# Tuning a minibinder against argininosuccinate lyase

Let's begin with a phenylalanine flanked by acidic residues, on a bacterial protein annotated as argininosuccinate lyase. That protein was our target, and the binder had 64 residues.

The target: MRAIPALKGGLFVLLAISASAGPALAEDLTFTLNNATGAAVTEFYLSPANVDDWEENLLGNDALPAGTATDVTVADGRTTCLYDIKTVFKDGDEVDDRGIDLCQLGAYTIHE

The starting binder: QPPHGRHGEPIPKEYVEAFKRQIREYLERNGYKNVTDEEVEEVYKKYPLEFGKFMYEYMRRQAQ

Every structure and outcome here was computed, with each swap's effect inferred from a predicted interface rather than measured.

That phenylalanine was the target's Phe89. The binder's Arg6 lay against it and formed salt bridges with target Asp91, Asp93 and Glu112. The binder's strand then paired with the target's last strand, while its second helix reached target Thr32, Ala36 and Asp71. Each candidate was compared with the parent sequence, the best design so far.

## Glu9 to Met, Pro10 to Ile

This variant was predicted to bind as strongly as the parent sequence, which stayed. Binder residue 9 kept its backbone hydrogen bond to target Thr109. In a shifted pose, Ile10 added target Leu105 and Tyr108 to proline's contact with Ile100, without evident benefit.

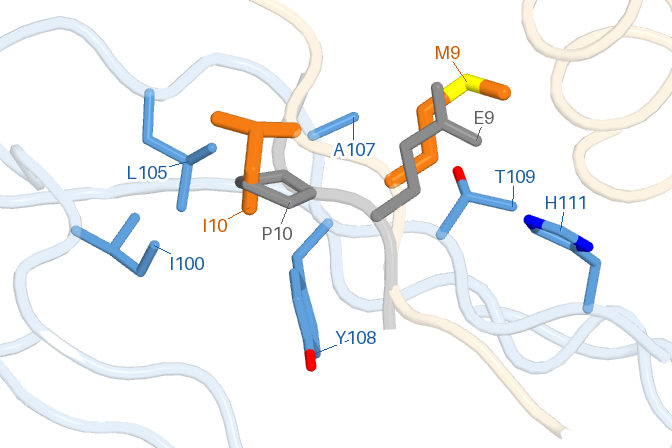
Pro10 to Ile and Glu9 to Met near target Ile100, Leu105 and Thr109, with old side chains gray, new ones orange and target residues blue. Throughout, dashed lines are the polar contacts of just the one model drawn; a bond that most other predictions lack is treated as absent in the text.

## Ile11 to Leu, Leu49 to Asn

When these swaps were modeled, the complex was greatly destabilized, and both were dropped. Binder Ile11 had paired with target Gly106 and Ala107, and Leu49 had touched target Ala36. The variant could not be placed reliably, leaving the cause unclear.

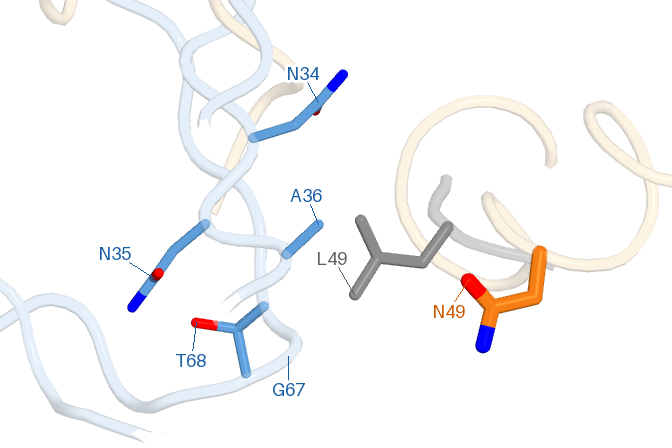
Leu49 to Asn, laid onto the earlier pose near target Asn34 and Ala36.

## Pro48 to Ala, Leu49 to Val

Set against the parent sequence, this variant had superior predicted binding, and both swaps were carried forward. The pose shifted, and binder Ala48 made a backbone hydrogen bond to target Asn34, which proline had only grazed. Val49 extended from target Ala36 to Asn34, Asn35, Gly67 and Thr68. Alanine restores a backbone NH and valine is compact, so either might have let the helix settle closer.

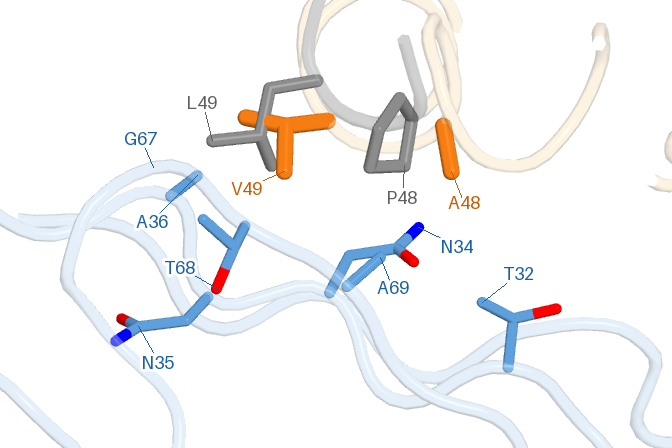
Leu49 to Val and Pro48 to Ala near target Asn34, Ala36 and Gly67.

## Gly8 to Tyr, Tyr32 to Trp, Lys33 to Pro

These swaps yielded a looser predicted binder and were discarded. Binder Tyr8 pressed on target Val95, Asp97, Tyr108 and Ile110, which glycine had merely skimmed. Binder Trp32 lost tyrosine's hydrogen bond to the target's Ala3 backbone, a possible cost, while Pro33 preserved the backbone bond to target Arg2.

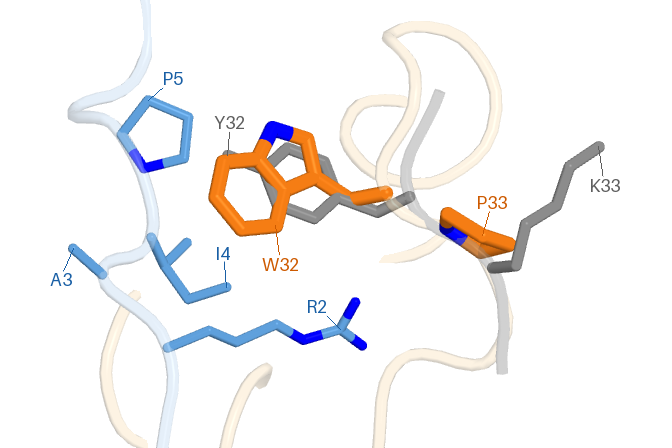
Tyr32 to Trp and Lys33 to Pro beside target Arg2 through Pro5.

## Tyr47 to Phe, Glu50 to Asn, Phe51 to Met

Honestly, this mutant looked like a step backward in the prediction, so the parent sequence stayed. Binder Tyr47 had hydrogen-bonded to the target's Leu7 backbone, and Glu50 and, faintly, Phe51 had touched target Phe12. The pose shifted, and no replacement held a lasting contact. Losing the hydroxyl may have contributed.

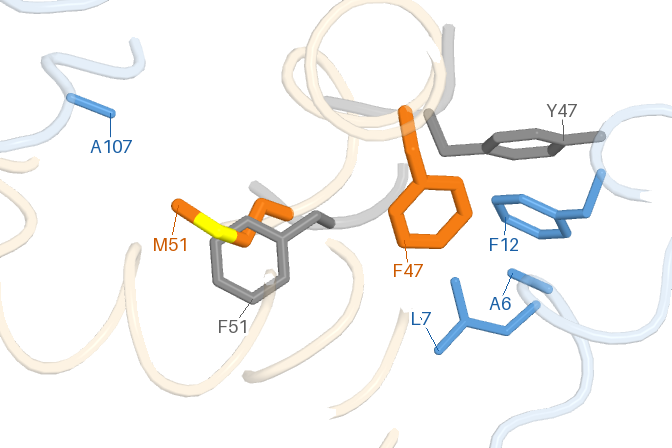
Tyr47 to Phe and Phe51 to Met near target Leu7 and Phe12.

## Glu9 to Ile

This swap seemed inconsequential for predicted binding and was not kept. The binder's bond to target Thr109 survived, as we might expect when the backbone does the work.

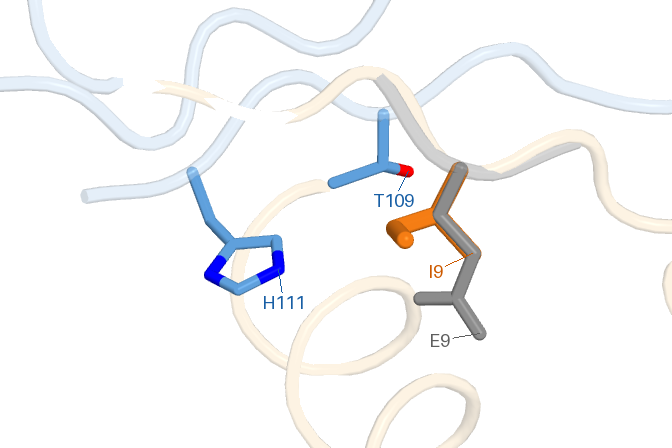
Glu9 to Ile beside target Thr109 and His111.

## Lys45 to Met

This variant was predicted to bind more strongly and became the parent sequence. Binder Lys45 had formed a salt bridge with target Asp71; methionine instead lay across target Thr32, Ala69, Thr70 and Asp71. Exposed salt bridges often contribute little, so covering these strand residues with a flexible, nonpolar chain was plausibly worth more.

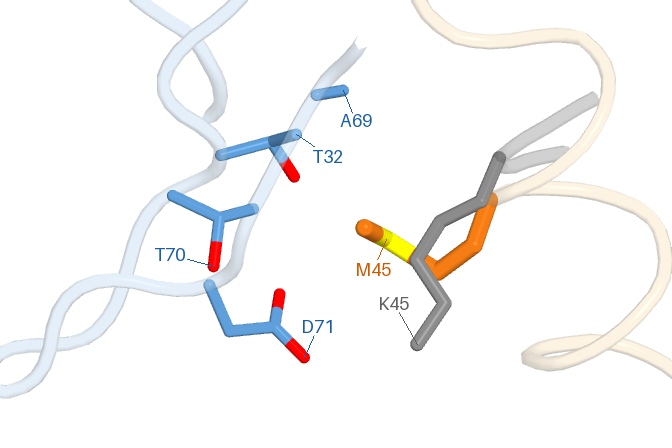
Lys45 to Met beside target Thr32, Ala69, Thr70 and Asp71.

## Tyr15 to Arg, Phe19 to Gly

The modeled complex was severely destabilized, and neither swap survived. Binder residue 15 lost target Ile17, while residue 19 had no persistent contact before or after. Farther away, binder Tyr44 let go of target Thr32. Perhaps removing the rings and introducing glycine unsettled the binder's first helix.

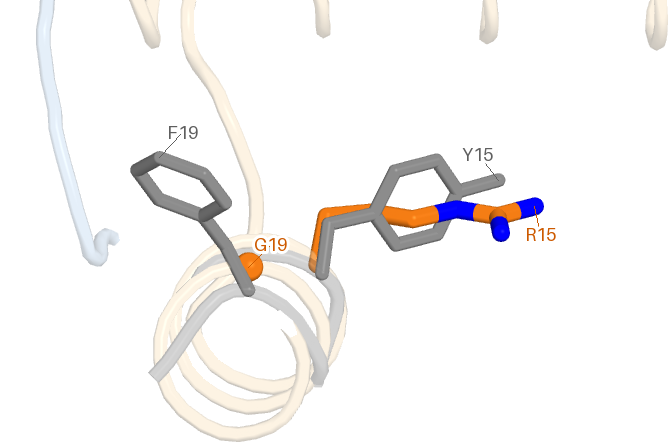
Tyr15 to Arg and Phe19 to Gly, with no target residue close enough to draw.

## Ile11 to Val

Computed binding was indistinguishable from that of the parent sequence, which we kept. Binder Val11, also beta-branched and suited to strands, preserved the backbone bonds to target Gly106 and Ala107.

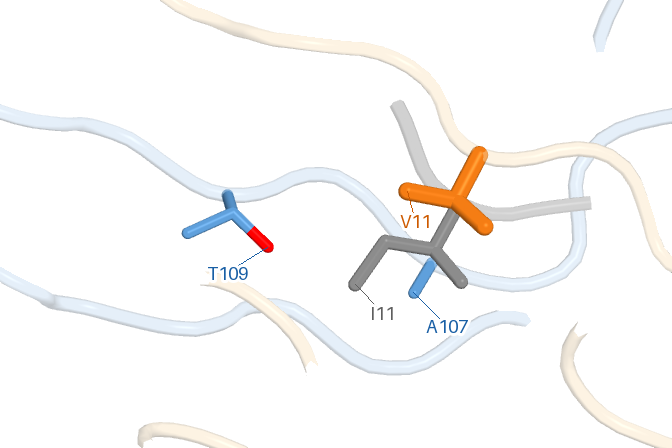
Ile11 to Val near target Ala107 and Thr109.

## Gln22 to Tyr

This swap yielded an equivalent predicted binder and was left behind. Binder Gln22 had only brushed target Phe12 and Val13, and the ring found no stable partner.

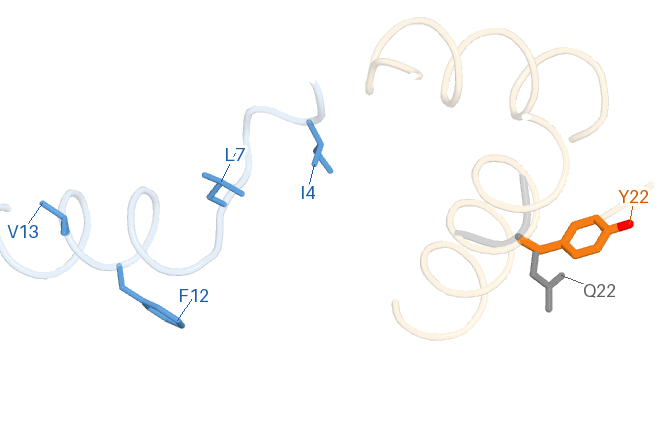
Gln22 to Tyr near target Leu7, Phe12 and Val13.

## Tyr44 to Leu

The model made this mutant look like a setback, so tyrosine stayed. Binder Tyr44 had both leaned on target Thr32 and hydrogen-bonded to it. Leucine did neither, suggesting that the ring's reach, its hydroxyl or both mattered.

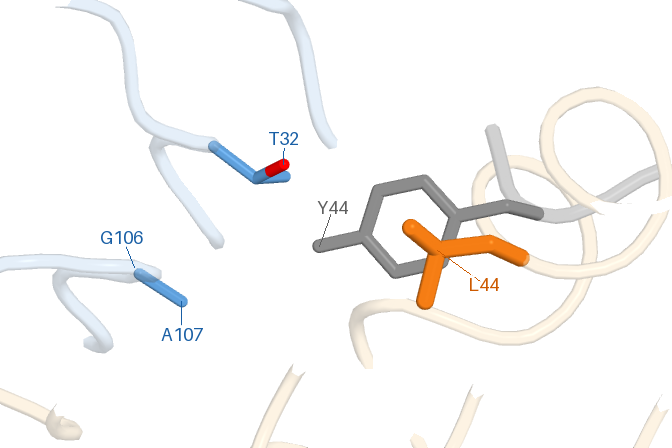
Tyr44 to Leu near target Thr32, Gly106 and Ala107.

## Gly8 to Asn, Val49 to Tyr

This pair appeared highly unfavorable to predicted binding and was dropped. Binder Asn8 gained hydrogen bonds to target Asp97 and Tyr108. Tyr49 made a backbone bond to target Asn34 but lost valine's contacts with Thr68 and Ala69. Either larger side chain could have disturbed a close fit.

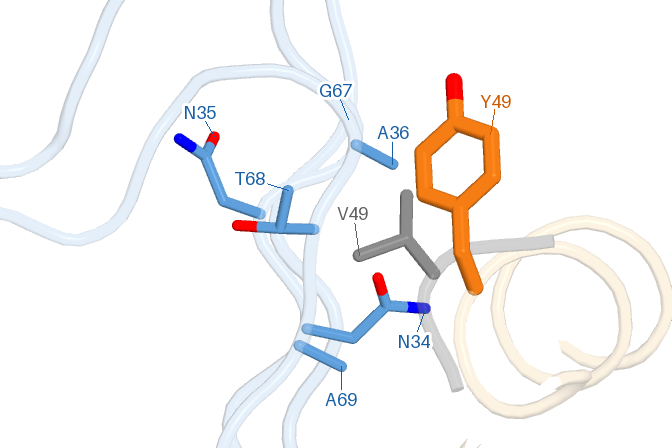
Val49 to Tyr near target Asn34, Ala36, Thr68 and Ala69.

## Gln22 to Leu

This variant was expected to bind about as strongly as the parent sequence, which remained. Binder Leu22 reached target Leu14 and Leu15, but the new hydrophobic contact brought no apparent reward.

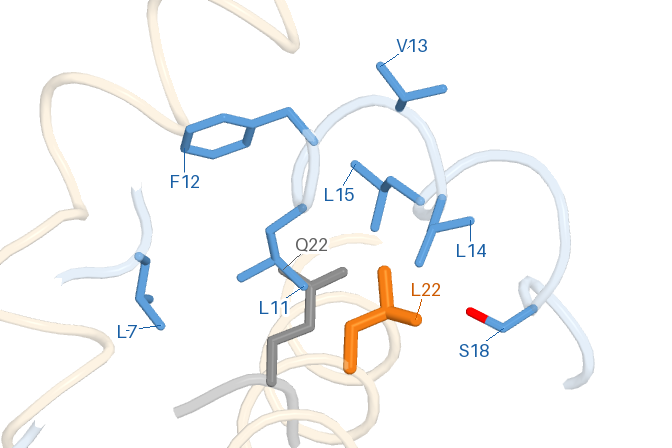
Gln22 to Leu near target Leu14 and Leu15.

## Pro10 to Gln, Tyr44 to Ser, Lys46 to Val

In modeling, these swaps destabilized the complex, and none was kept. Binder Gln10 added target Leu105 to Ile100, and residue 46 stayed out of regular contact. Ser44 lost target Thr32, as leucine had, suggesting that a hydroxyl needed tyrosine's reach.

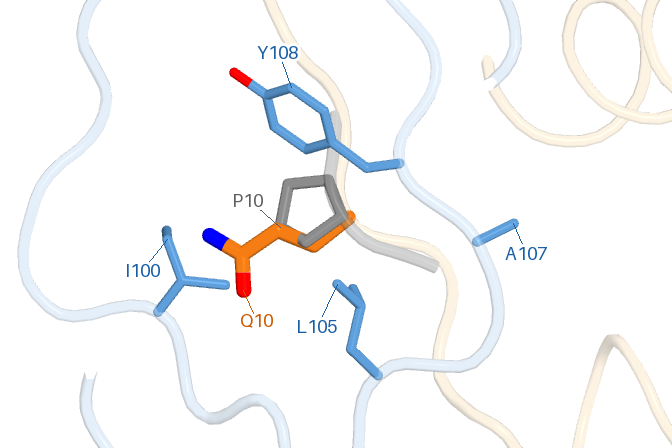
Pro10 to Gln near target Ile100 and Leu105.

## His7 to Ser, Tyr15 to Phe

Predicted binding matched that of the parent sequence, so we moved on without either swap. Binder Ser7 kept the backbone bond to target His111. Phe15 lost target Ile17, which suggested that contact was dispensable.

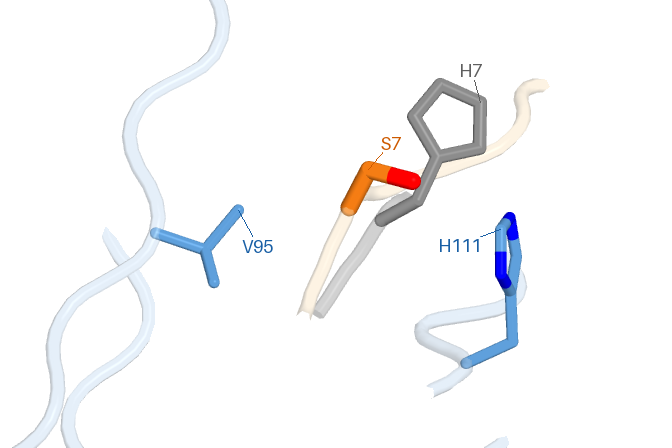
His7 to Ser near target Val95 and His111.

## Gly5 to Tyr, Glu9 to Gln, Gln22 to Gly

These swaps yielded a tighter predicted binder, and all were carried forward. Binder residue 5 still just grazed target His111 and Glu112, residue 9 kept its backbone bond to target Thr109, and Gly22 only skimmed target Leu14. The contacts did not explain the gain, and no swap was tested alone.

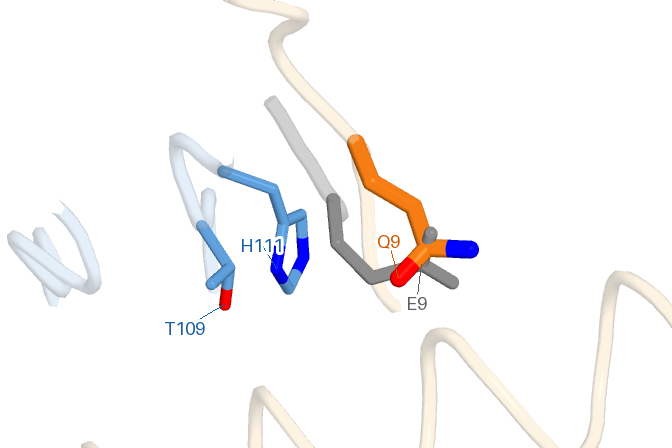
Glu9 to Gln beside target Thr109 and His111.

## Arg6 to Lys, Gln9 to Arg, Lys53 to Arg

Frankly, this mutant looked weaker in the prediction, and the parent sequence stood. Binder Lys6 kept the salt bridges to target Asp91 and Asp93 but lost Glu112 and the contact with His111. Arg9 still paired with target Thr109, while Arg53 lost target Ala36. At position 6, arginine's broad guanidinium group may have spanned the acidic cluster better.

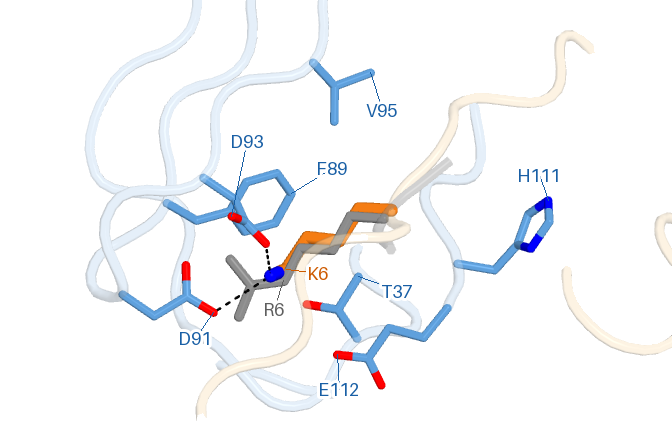
Arg6 to Lys among target Phe89, Asp91, Asp93 and Glu112.

## Gly52 to Met

This swap appeared strongly unfavorable to predicted binding and was discarded. Binder Gly52 had hardly touched the target, whereas methionine pressed on target Thr32, Asn34, Ala107 and Thr109. Binder Ala48 lost its backbone bond to target Asn34, so the added bulk probably wedged the helix away.

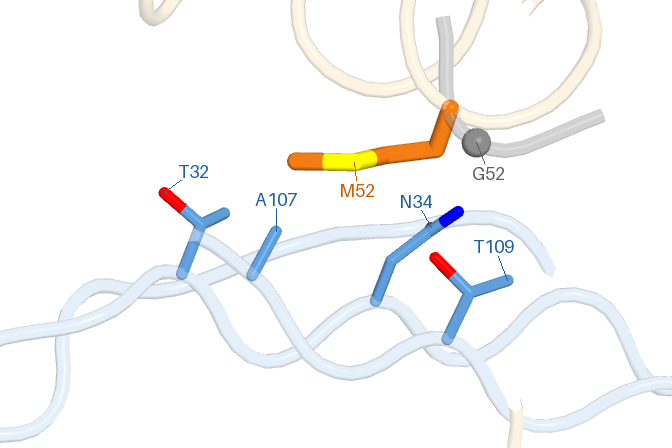
Gly52 to Met among target Thr32, Asn34, Ala107 and Thr109.

## The final design

The best design combined Gly5 to Tyr, Glu9 to Gln, Gln22 to Gly, Lys45 to Met, Pro48 to Ala and Leu49 to Val. It was predicted to bind far better than the start, with a confidently modeled interface.

Its sequence: QPPHYRHGQPIPKEYVEAFKRGIREYLERNGYKNVTDEEVEEVYMKYAVEFGKFMYEYMRRQAQ

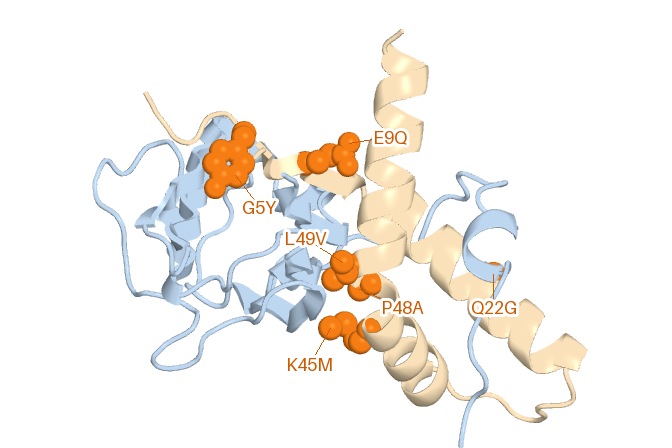
The final complex, with the target pale blue, the binder pale orange and changed side chains as orange spheres.

## What this target wants

The predictions favored a binder strand pairing with the target through positions 7, 9 and 11. Position 9 tolerated varied side chains, and position 11 accepted isoleucine or valine. Just before the strand, Arg6 suited the target's acidic cluster, though its replacement was never tested alone.

On the binder's second helix, single swaps supported tyrosine at 44 to meet target Thr32, methionine at 45 to cover the patch beside target Asp71, and glycine at 52 to leave room. Ala48 and Val49 were favored as a pair.

More tentatively, the predictions favored keeping binder Gly8, Phe19, Tyr32 and Tyr47, which changed only alongside other swaps. Above all, they argued against adding bulk where the helix met the target's strands, even when it brought more contact.